The target is the substrate-binding protein of zinc uptake complex component A, from Bacillales.

Target sequence: MNVDPHVWLDPIRSVTVAENIKNVLVELDPDNKEEFEKNFNNLKNDLEELDTEFNNMVNGSKNNTFIVSHSAYGYWEGVYGLNKIGISGLYPTDEPSHKELIETISLVKENNLQYIYFEPNLTNKVAKAVKNETGAETLTLQNLESISKKDQDSNEDYFSIMRKNIESLKQELN

Starting minibinder: MKKLPKEIREFFEELRELDPEEQVEYIKKYSGPMNPDFKEFLKALLKGEISLIDVMIGKVPEKAEKLLEKAAKRAKEAQ

All structures and binding effects described here are computed predictions, and none was measured.

## Mutant 1: Lys47 and Gly58

The starting binder is the first reference, and this mutant changes its Lys47 to Asn and Gly58 to Leu. Lys47, in helix 3, lies against the target's Glu35 and Phe36 and hydrogen-bonds to Asn39 through the backbone. Gly58, in a loop, has no lasting contact.

Computed binding goes down, and the reference stays. The mutant cannot be placed reliably on the target. Losing lysine's reach or glycine's flexibility could be responsible.

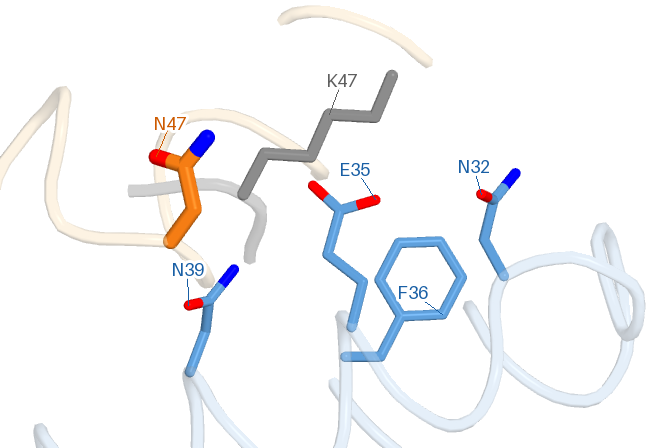
Lys47 to Asn near the target's Glu35, Phe36 and Asn39, with the old side chain gray, the new one orange and target residues blue. In every panel, a dashed line is a polar contact in that particular model; some don't hold up in repeat predictions, and the text doesn't count them.

## Mutant 2: Ile27 and Ser31

In helix 2, Ile27 goes to Leu and Ser31 to Leu. Ile27 rests on the target's Asn20, Ile21 and Val24, while Ser31 only grazes its Leu28.

The pair is predicted to destabilize the complex greatly and is dropped. No binding position is well defined. Leucine branches differently from isoleucine and is much bulkier than serine, so either edit could spoil the fit.

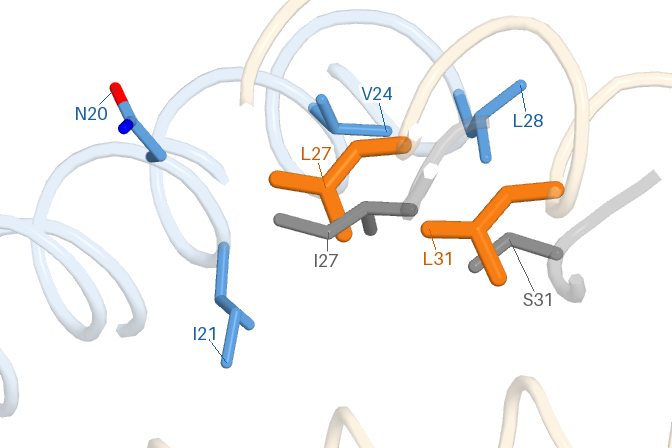
Ile27 to Leu and Ser31 to Leu, with the target's Asn20, Ile21, Val24 and Leu28.

## Mutant 3: Ile57

The edit is Ile57 to Ala, in helix 4. The isoleucine touches the target's Trp8, Leu144, Ile147 and Tyr158.

This mutant is superior by the score and becomes the reference. Ala57 keeps only Trp8. Elsewhere, binder Lys47 gains a salt bridge to target Glu35 and binder Leu52 reaches target Val17, while binder residues 15, 16 and 20 lose contacts. The smaller side chain may let the helices settle more comfortably, even though it touches less itself.

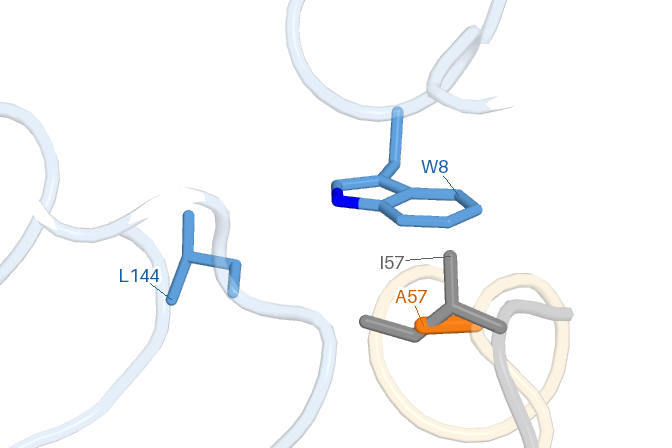
Ile57 to Ala near the target's Trp8 and Leu144, with the old binder laid onto the new pose.

## Mutant 4: Phe38

Phe38 to Met alters a helix 3 residue that has no consistent contact with the target.

The result is a predicted loss, so Phe38 stays. Met38 also stays clear of the target, and binder Pro20 actually gains contacts with target Thr16 and Asn20. The interface does not explain the loss; perhaps the aromatic ring supports the binder's own fold.

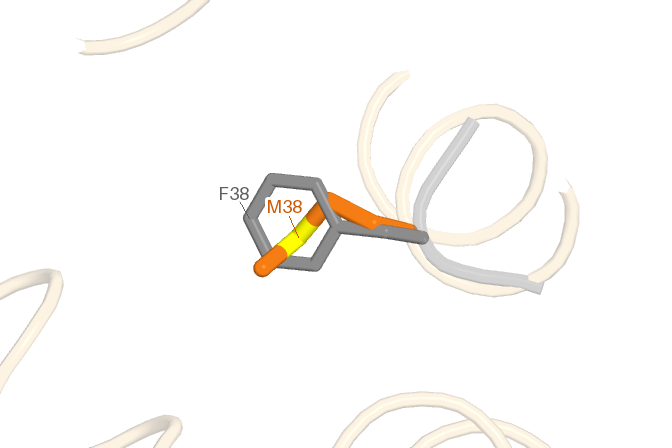
Phe38 to Met, with no target residue close enough to draw.

## Mutant 5: Pro20 and Ser31

Pro20 to Glu is combined with Ser31 to Gly. Both sit in helix 2, where Pro20 brushes the target's Thr16 and Asn20, and Ser31 its Val24 and Leu28.

Computed binding falls sharply, and neither edit is kept. The mutant's placement is uncertain. Replacing a rigid proline and introducing a flexible glycine could each loosen this helix.

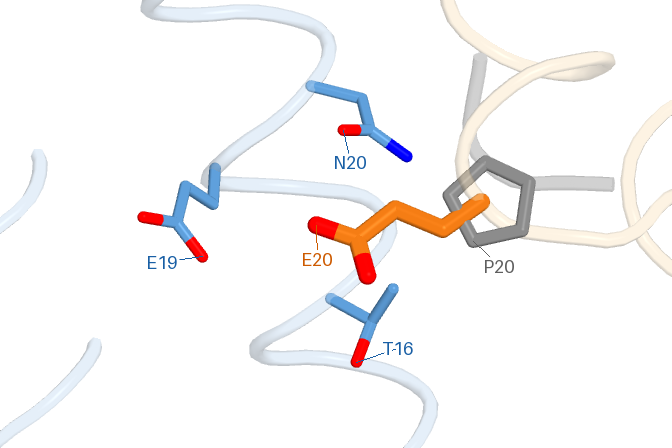
Pro20 to Glu near the target's Thr16, Glu19 and Asn20.

## Mutant 6: Ser31

Here Ser31 to Arg is the only edit, again at the residue that skims the target's Val24 and Leu28.

It is far inferior by the score, and serine stays. No dependable pose emerges. A long, charged side chain may suit this nonpolar patch poorly. The leucine and glycine mutants also fared badly, which hints that serine helps shape the helix, though both carried a second edit.

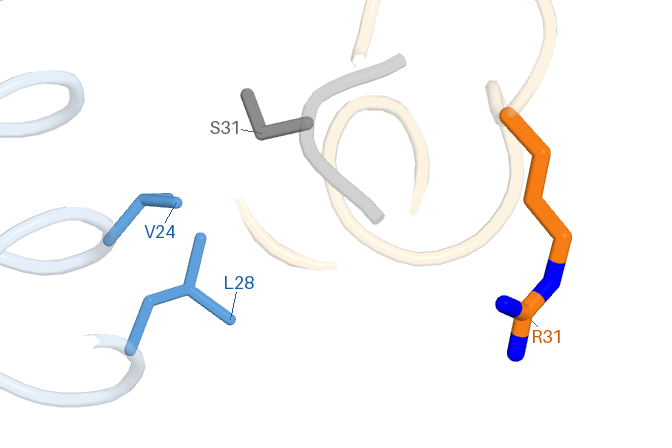
Ser31 to Arg, laid onto the earlier design's pose beside the target's Val24 and Leu28.

## Mutant 7: Met56 and Ala75

This mutant takes Met56 to Gly and Ala75 to Ile. Met56, in helix 4, leans on the target's Val17; Ala75, in helix 5, makes no regular contact.

Together the edits are predicted to strengthen binding, giving a new reference. Gly56 just reaches target Trp8, and Ile75 remains off the interface. Binder Arg16 regains Trp8, and binder Pro20 engages target Thr16 and Asn20. A small repositioning or firmer internal packing could explain the gain, but neither edit can be credited alone.

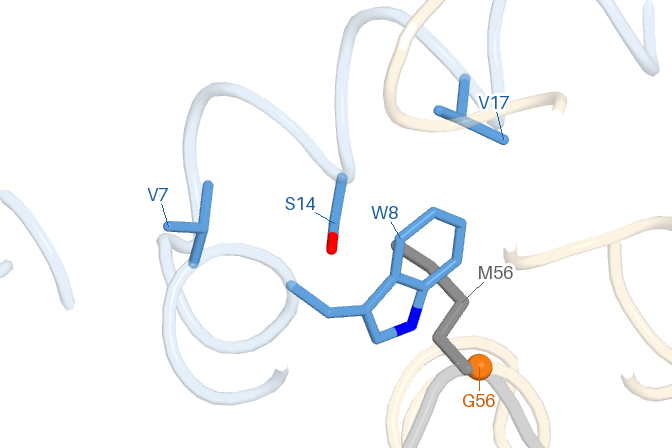
Met56 to Gly among the target's Val7, Trp8, Ser14 and Val17.

## Mutant 8: Leu46

Leu46 to Met changes a helix 3 side chain nestled among the target's Lys22, Leu25, Phe36, Asn39 and Phe40.

A large predicted loss follows, and Leu46 is retained. Met46 adds target Ile21 and a backbone hydrogen bond to Asn39, and binder Lys47 gains contacts too. However, binder Lys43 no longer packs against target Leu25 and Phe36, nor binder Lys28 against target Glu27. The longer, unbranched methionine probably fills this pocket at its neighbors' expense.

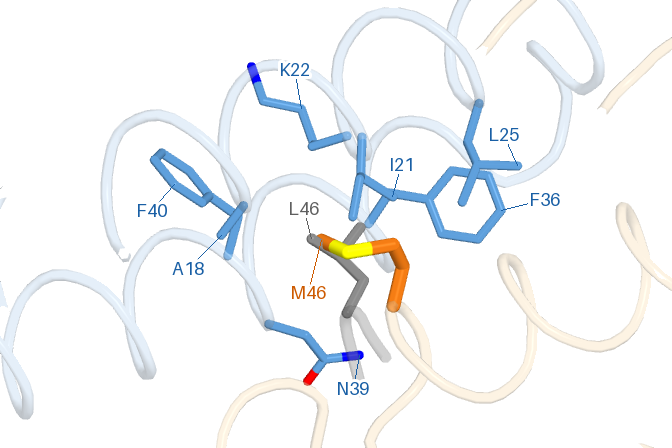
Leu46 to Met, surrounded by the target's Ile21, Lys22, Leu25, Phe36, Asn39 and Phe40.

## Mutant 9: Glu17 and Gly56

The edits are Glu17 to Ile, in helix 1, and Gly56 to Val. Glu17 touches the target's Val3, and Gly56 lies at the edge of its Trp8.

The pair is predicted to weaken binding greatly, leaving the reference unchanged. Ile17 loses Val3, while Val56 sits against Trp8. Both new residues branch close to the backbone, which may strain their helices, but their effects cannot be separated.

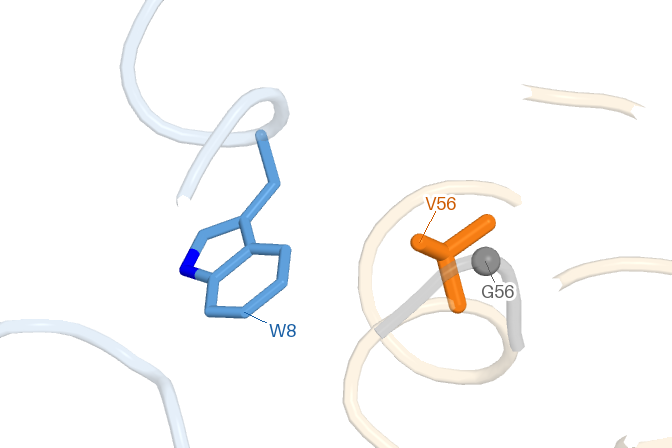
Gly56 to Val beside the target's Trp8.

## Mutant 10: Lys59

Lys59 to Arg keeps the positive charge in the loop after helix 4. The lysine hydrogen-bonds to the backbone of the target's Leu144 and contacts its Ser146 and Ile147.

Computed binding is essentially unchanged, so the reference stands. Arg59 keeps only Ile147, which binder Met1 now touches as well. The lost hydrogen bond and the added packing may roughly cancel.

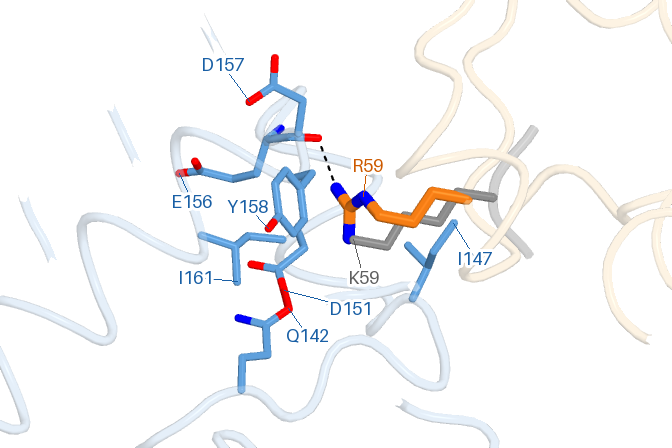
Lys59 to Arg near the target's Ile147, Glu156, Asp157 and Tyr158, with the old binder laid onto the new pose.

## Mutant 11: Glu17 and Leu42

Glu17 to Met comes with Leu42 to Ala. Glu17 contacts the target's Val3, and Leu42, in helix 3, covers its Ile21 and Leu25.

This combination is predicted to destabilize the complex severely and is set aside. Where it would sit is unclear. Alanine probably leaves a gap over the hydrophobic patch, although the loss of Glu17, shared with mutant 9, may also matter.

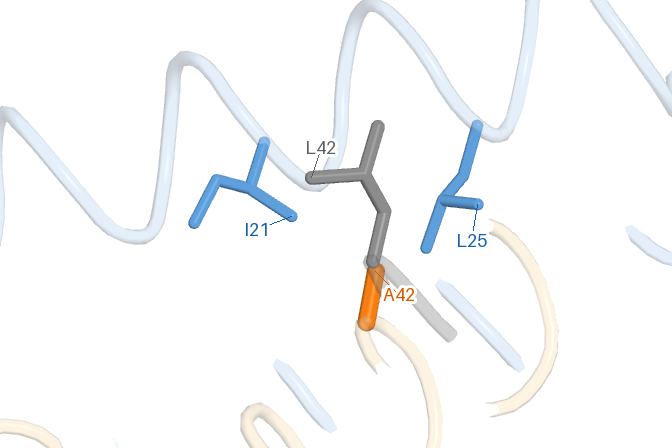
Leu42 to Ala opposite the target's Ile21 and Leu25.

## Mutant 12: Ile53 and Gly56

Within helix 4, Ile53 goes to Ala and Gly56 to Met, the starting residue. Ile53 meets the target's Ser14 and Tyr158, while Gly56 hardly reaches its Trp8.

Computed binding goes up, and this becomes the reference. Ala53 keeps Tyr158, and Met56 lies against target Val7 and Trp8. Binder Leu52 picks up Ser14, while binder Arg16 loses Trp8. Trimming position 53 may make room for methionine one turn away, so the two edits may work as a pair.

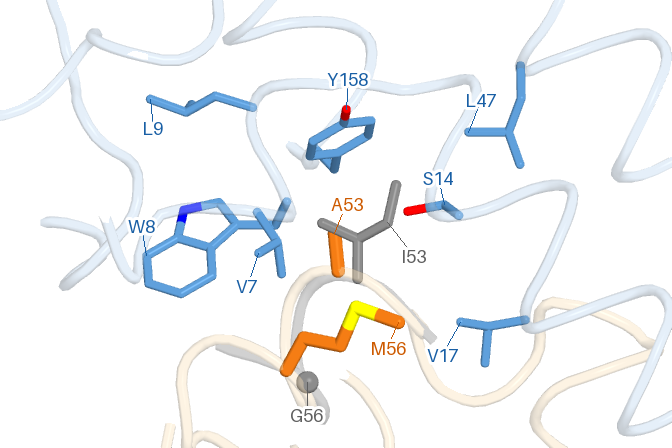
Ile53 to Ala and Gly56 to Met, with the target's Val7, Trp8, Ser14, Val17 and Tyr158.

## Mutant 13: Leu46

Leu46 to Met is now made in the new reference, where the leucine touches the target's Lys22, Phe36, Asn39 and Phe40.

The mutant is inferior by the score and is not kept. Met46 reaches target Ile21 and Leu25, and the binder shifts, bringing helix 1 against target Pro5, Trp8 and Val17. Binder Lys28 and Lys43 lose the same packing as in mutant 8, again suggesting that methionine unsettles its surroundings.

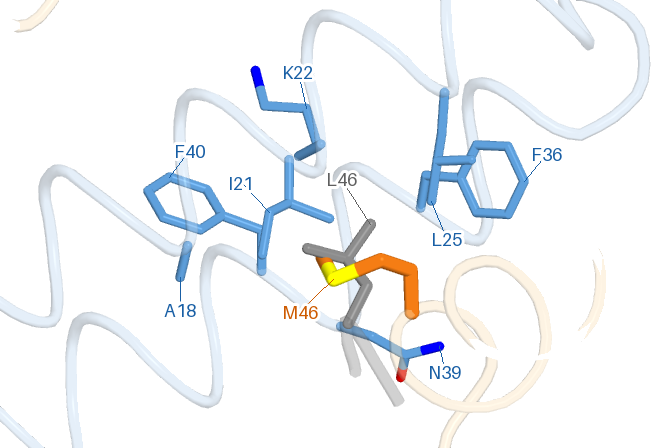
Leu46 to Met among the target's Ile21, Lys22, Leu25, Phe36 and Phe40.

## Mutant 14: Val24 and Leu42

The binder's Val24 goes to Ser and its Leu42 to Ile. Val24, in helix 2, rests on the target's Asn20 and Val24, and Leu42 on its Ile21 and Leu25.

The predicted loss is large, and both edits are discarded. No trustworthy pose results. Serine makes a nonpolar contact polar, and isoleucine moves bulk toward the backbone; either could disrupt packing on this target helix.

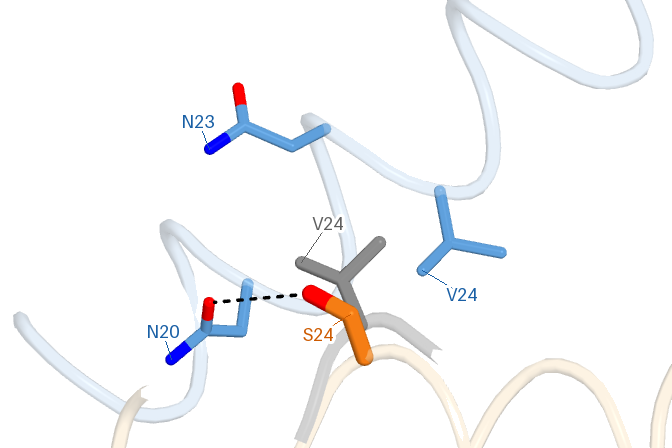
Binder Val24 to Ser near the target's Asn20, Asn23 and Val24.

## Mutant 15: Ala53

Ala53 to Asp places a negative charge where alanine touches the target's Tyr158.

The edit is predicted to weaken binding, so alanine stays. Asp53 keeps Tyr158 and hydrogen-bonds to target Ser14, and binder Arg16 regains target Trp8. The new bond probably cannot repay the cost of drawing a charged group out of water into largely nonpolar surroundings.

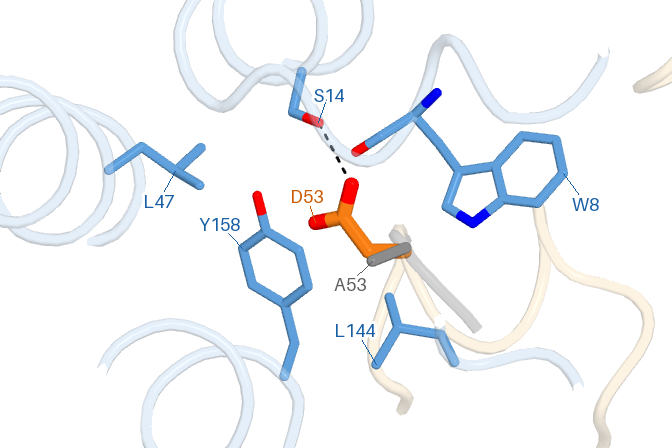
Ala53 to Asp near the target's Trp8, Ser14, Leu47, Leu144 and Tyr158.

## Mutant 16: Ile27 and Leu46

Ile27 to Val is paired with Leu46 to Met. Ile27 spans the target's Asn20, Ile21 and Val24, and Leu46 sits among its Lys22, Phe36, Asn39 and Phe40.

Computed binding goes down, and the reference holds. Val27 keeps only target Val24, while Met46 repeats its earlier contacts. The binder shifts, and its Lys28 and Lys43 again lose packing. This resembles mutant 13, so methionine could account for the loss without any contribution from valine.

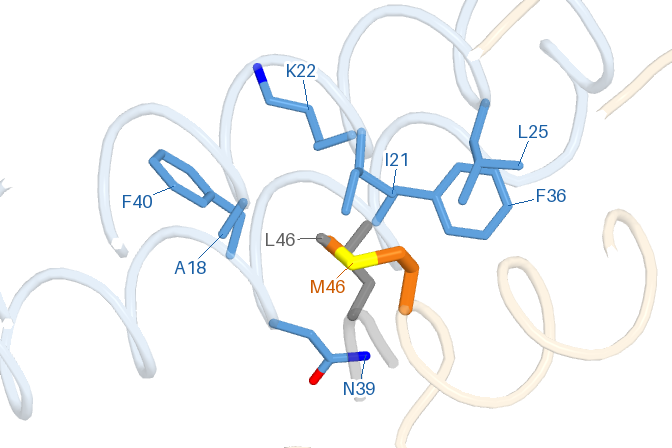
Leu46 to Met, with the target's Ala18, Ile21, Leu25, Phe36 and Asn39.

## Mutant 17: Lys59

Lys59 to Arg is tried again, this time alongside Ala53 and Met56. Here the lysine hydrogen-bonds to the backbone of the target's Leu144 and touches its Glu145.

The edit is predicted to stabilize the complex and is carried forward. Arg59 hydrogen-bonds to the backbones of both target residues and lies along Ser146 and Ile147. Binder Leu46 also gains target Ala18. Arginine's broad tip can bridge neighboring carbonyls, and the helix 4 edits made since mutant 10 may position it to do so.

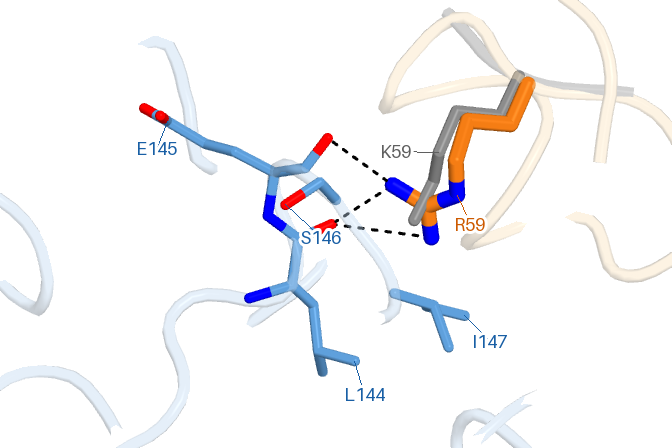
Lys59 to Arg beside the target's Leu144, Glu145, Ser146 and Ile147.

## The resulting design

Mutant 17 is the best design overall, far superior to the start by the score and with a confidently predicted interface. Its net edits are Ile53 to Ala, Ile57 to Ala, Lys59 to Arg and Ala75 to Ile.

Final sequence: MKKLPKEIREFFEELRELDPEEQVEYIKKYSGPMNPDFKEFLKALLKGEISLADVMAGRVPEKAEKLLEKAAKRIKEAQ

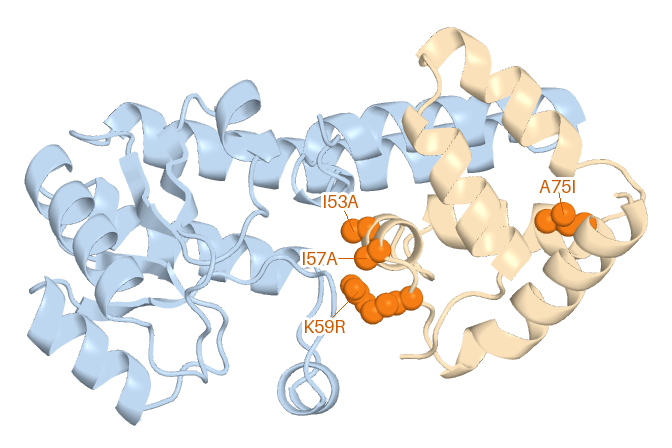
The final complex, with the target pale blue, the binder pale orange and side chains that differ from the start as orange spheres.

The predictions favor closely fitted nonpolar side chains over the target's Ile21, Val24, Leu25, Phe36 and Phe40, supplied by binder Val24, Ile27, Leu42 and Leu46. The evidence is clearest for leucine at 46, since the other three were only changed in pairs. Polar contacts border this patch: binder Gln23 to target Asn20, Lys28 to Glu27, and Lys39 to Asp29.

Facing the target's Trp8 and Tyr158, the predictions favor small, uncharged residues at binder positions 57 and 53, with Leu52 and Met56 covering target Val17. In that setting, arginine at 59 suits the backbone of the target's Leu144 and Glu145.

They favor keeping binder Ser31 and Phe38, although neither offers much contact, and avoiding methionine at 46, aspartate at 53 and arginine at 31. Extra contacts or a new hydrogen bond do not by themselves bring a predicted gain.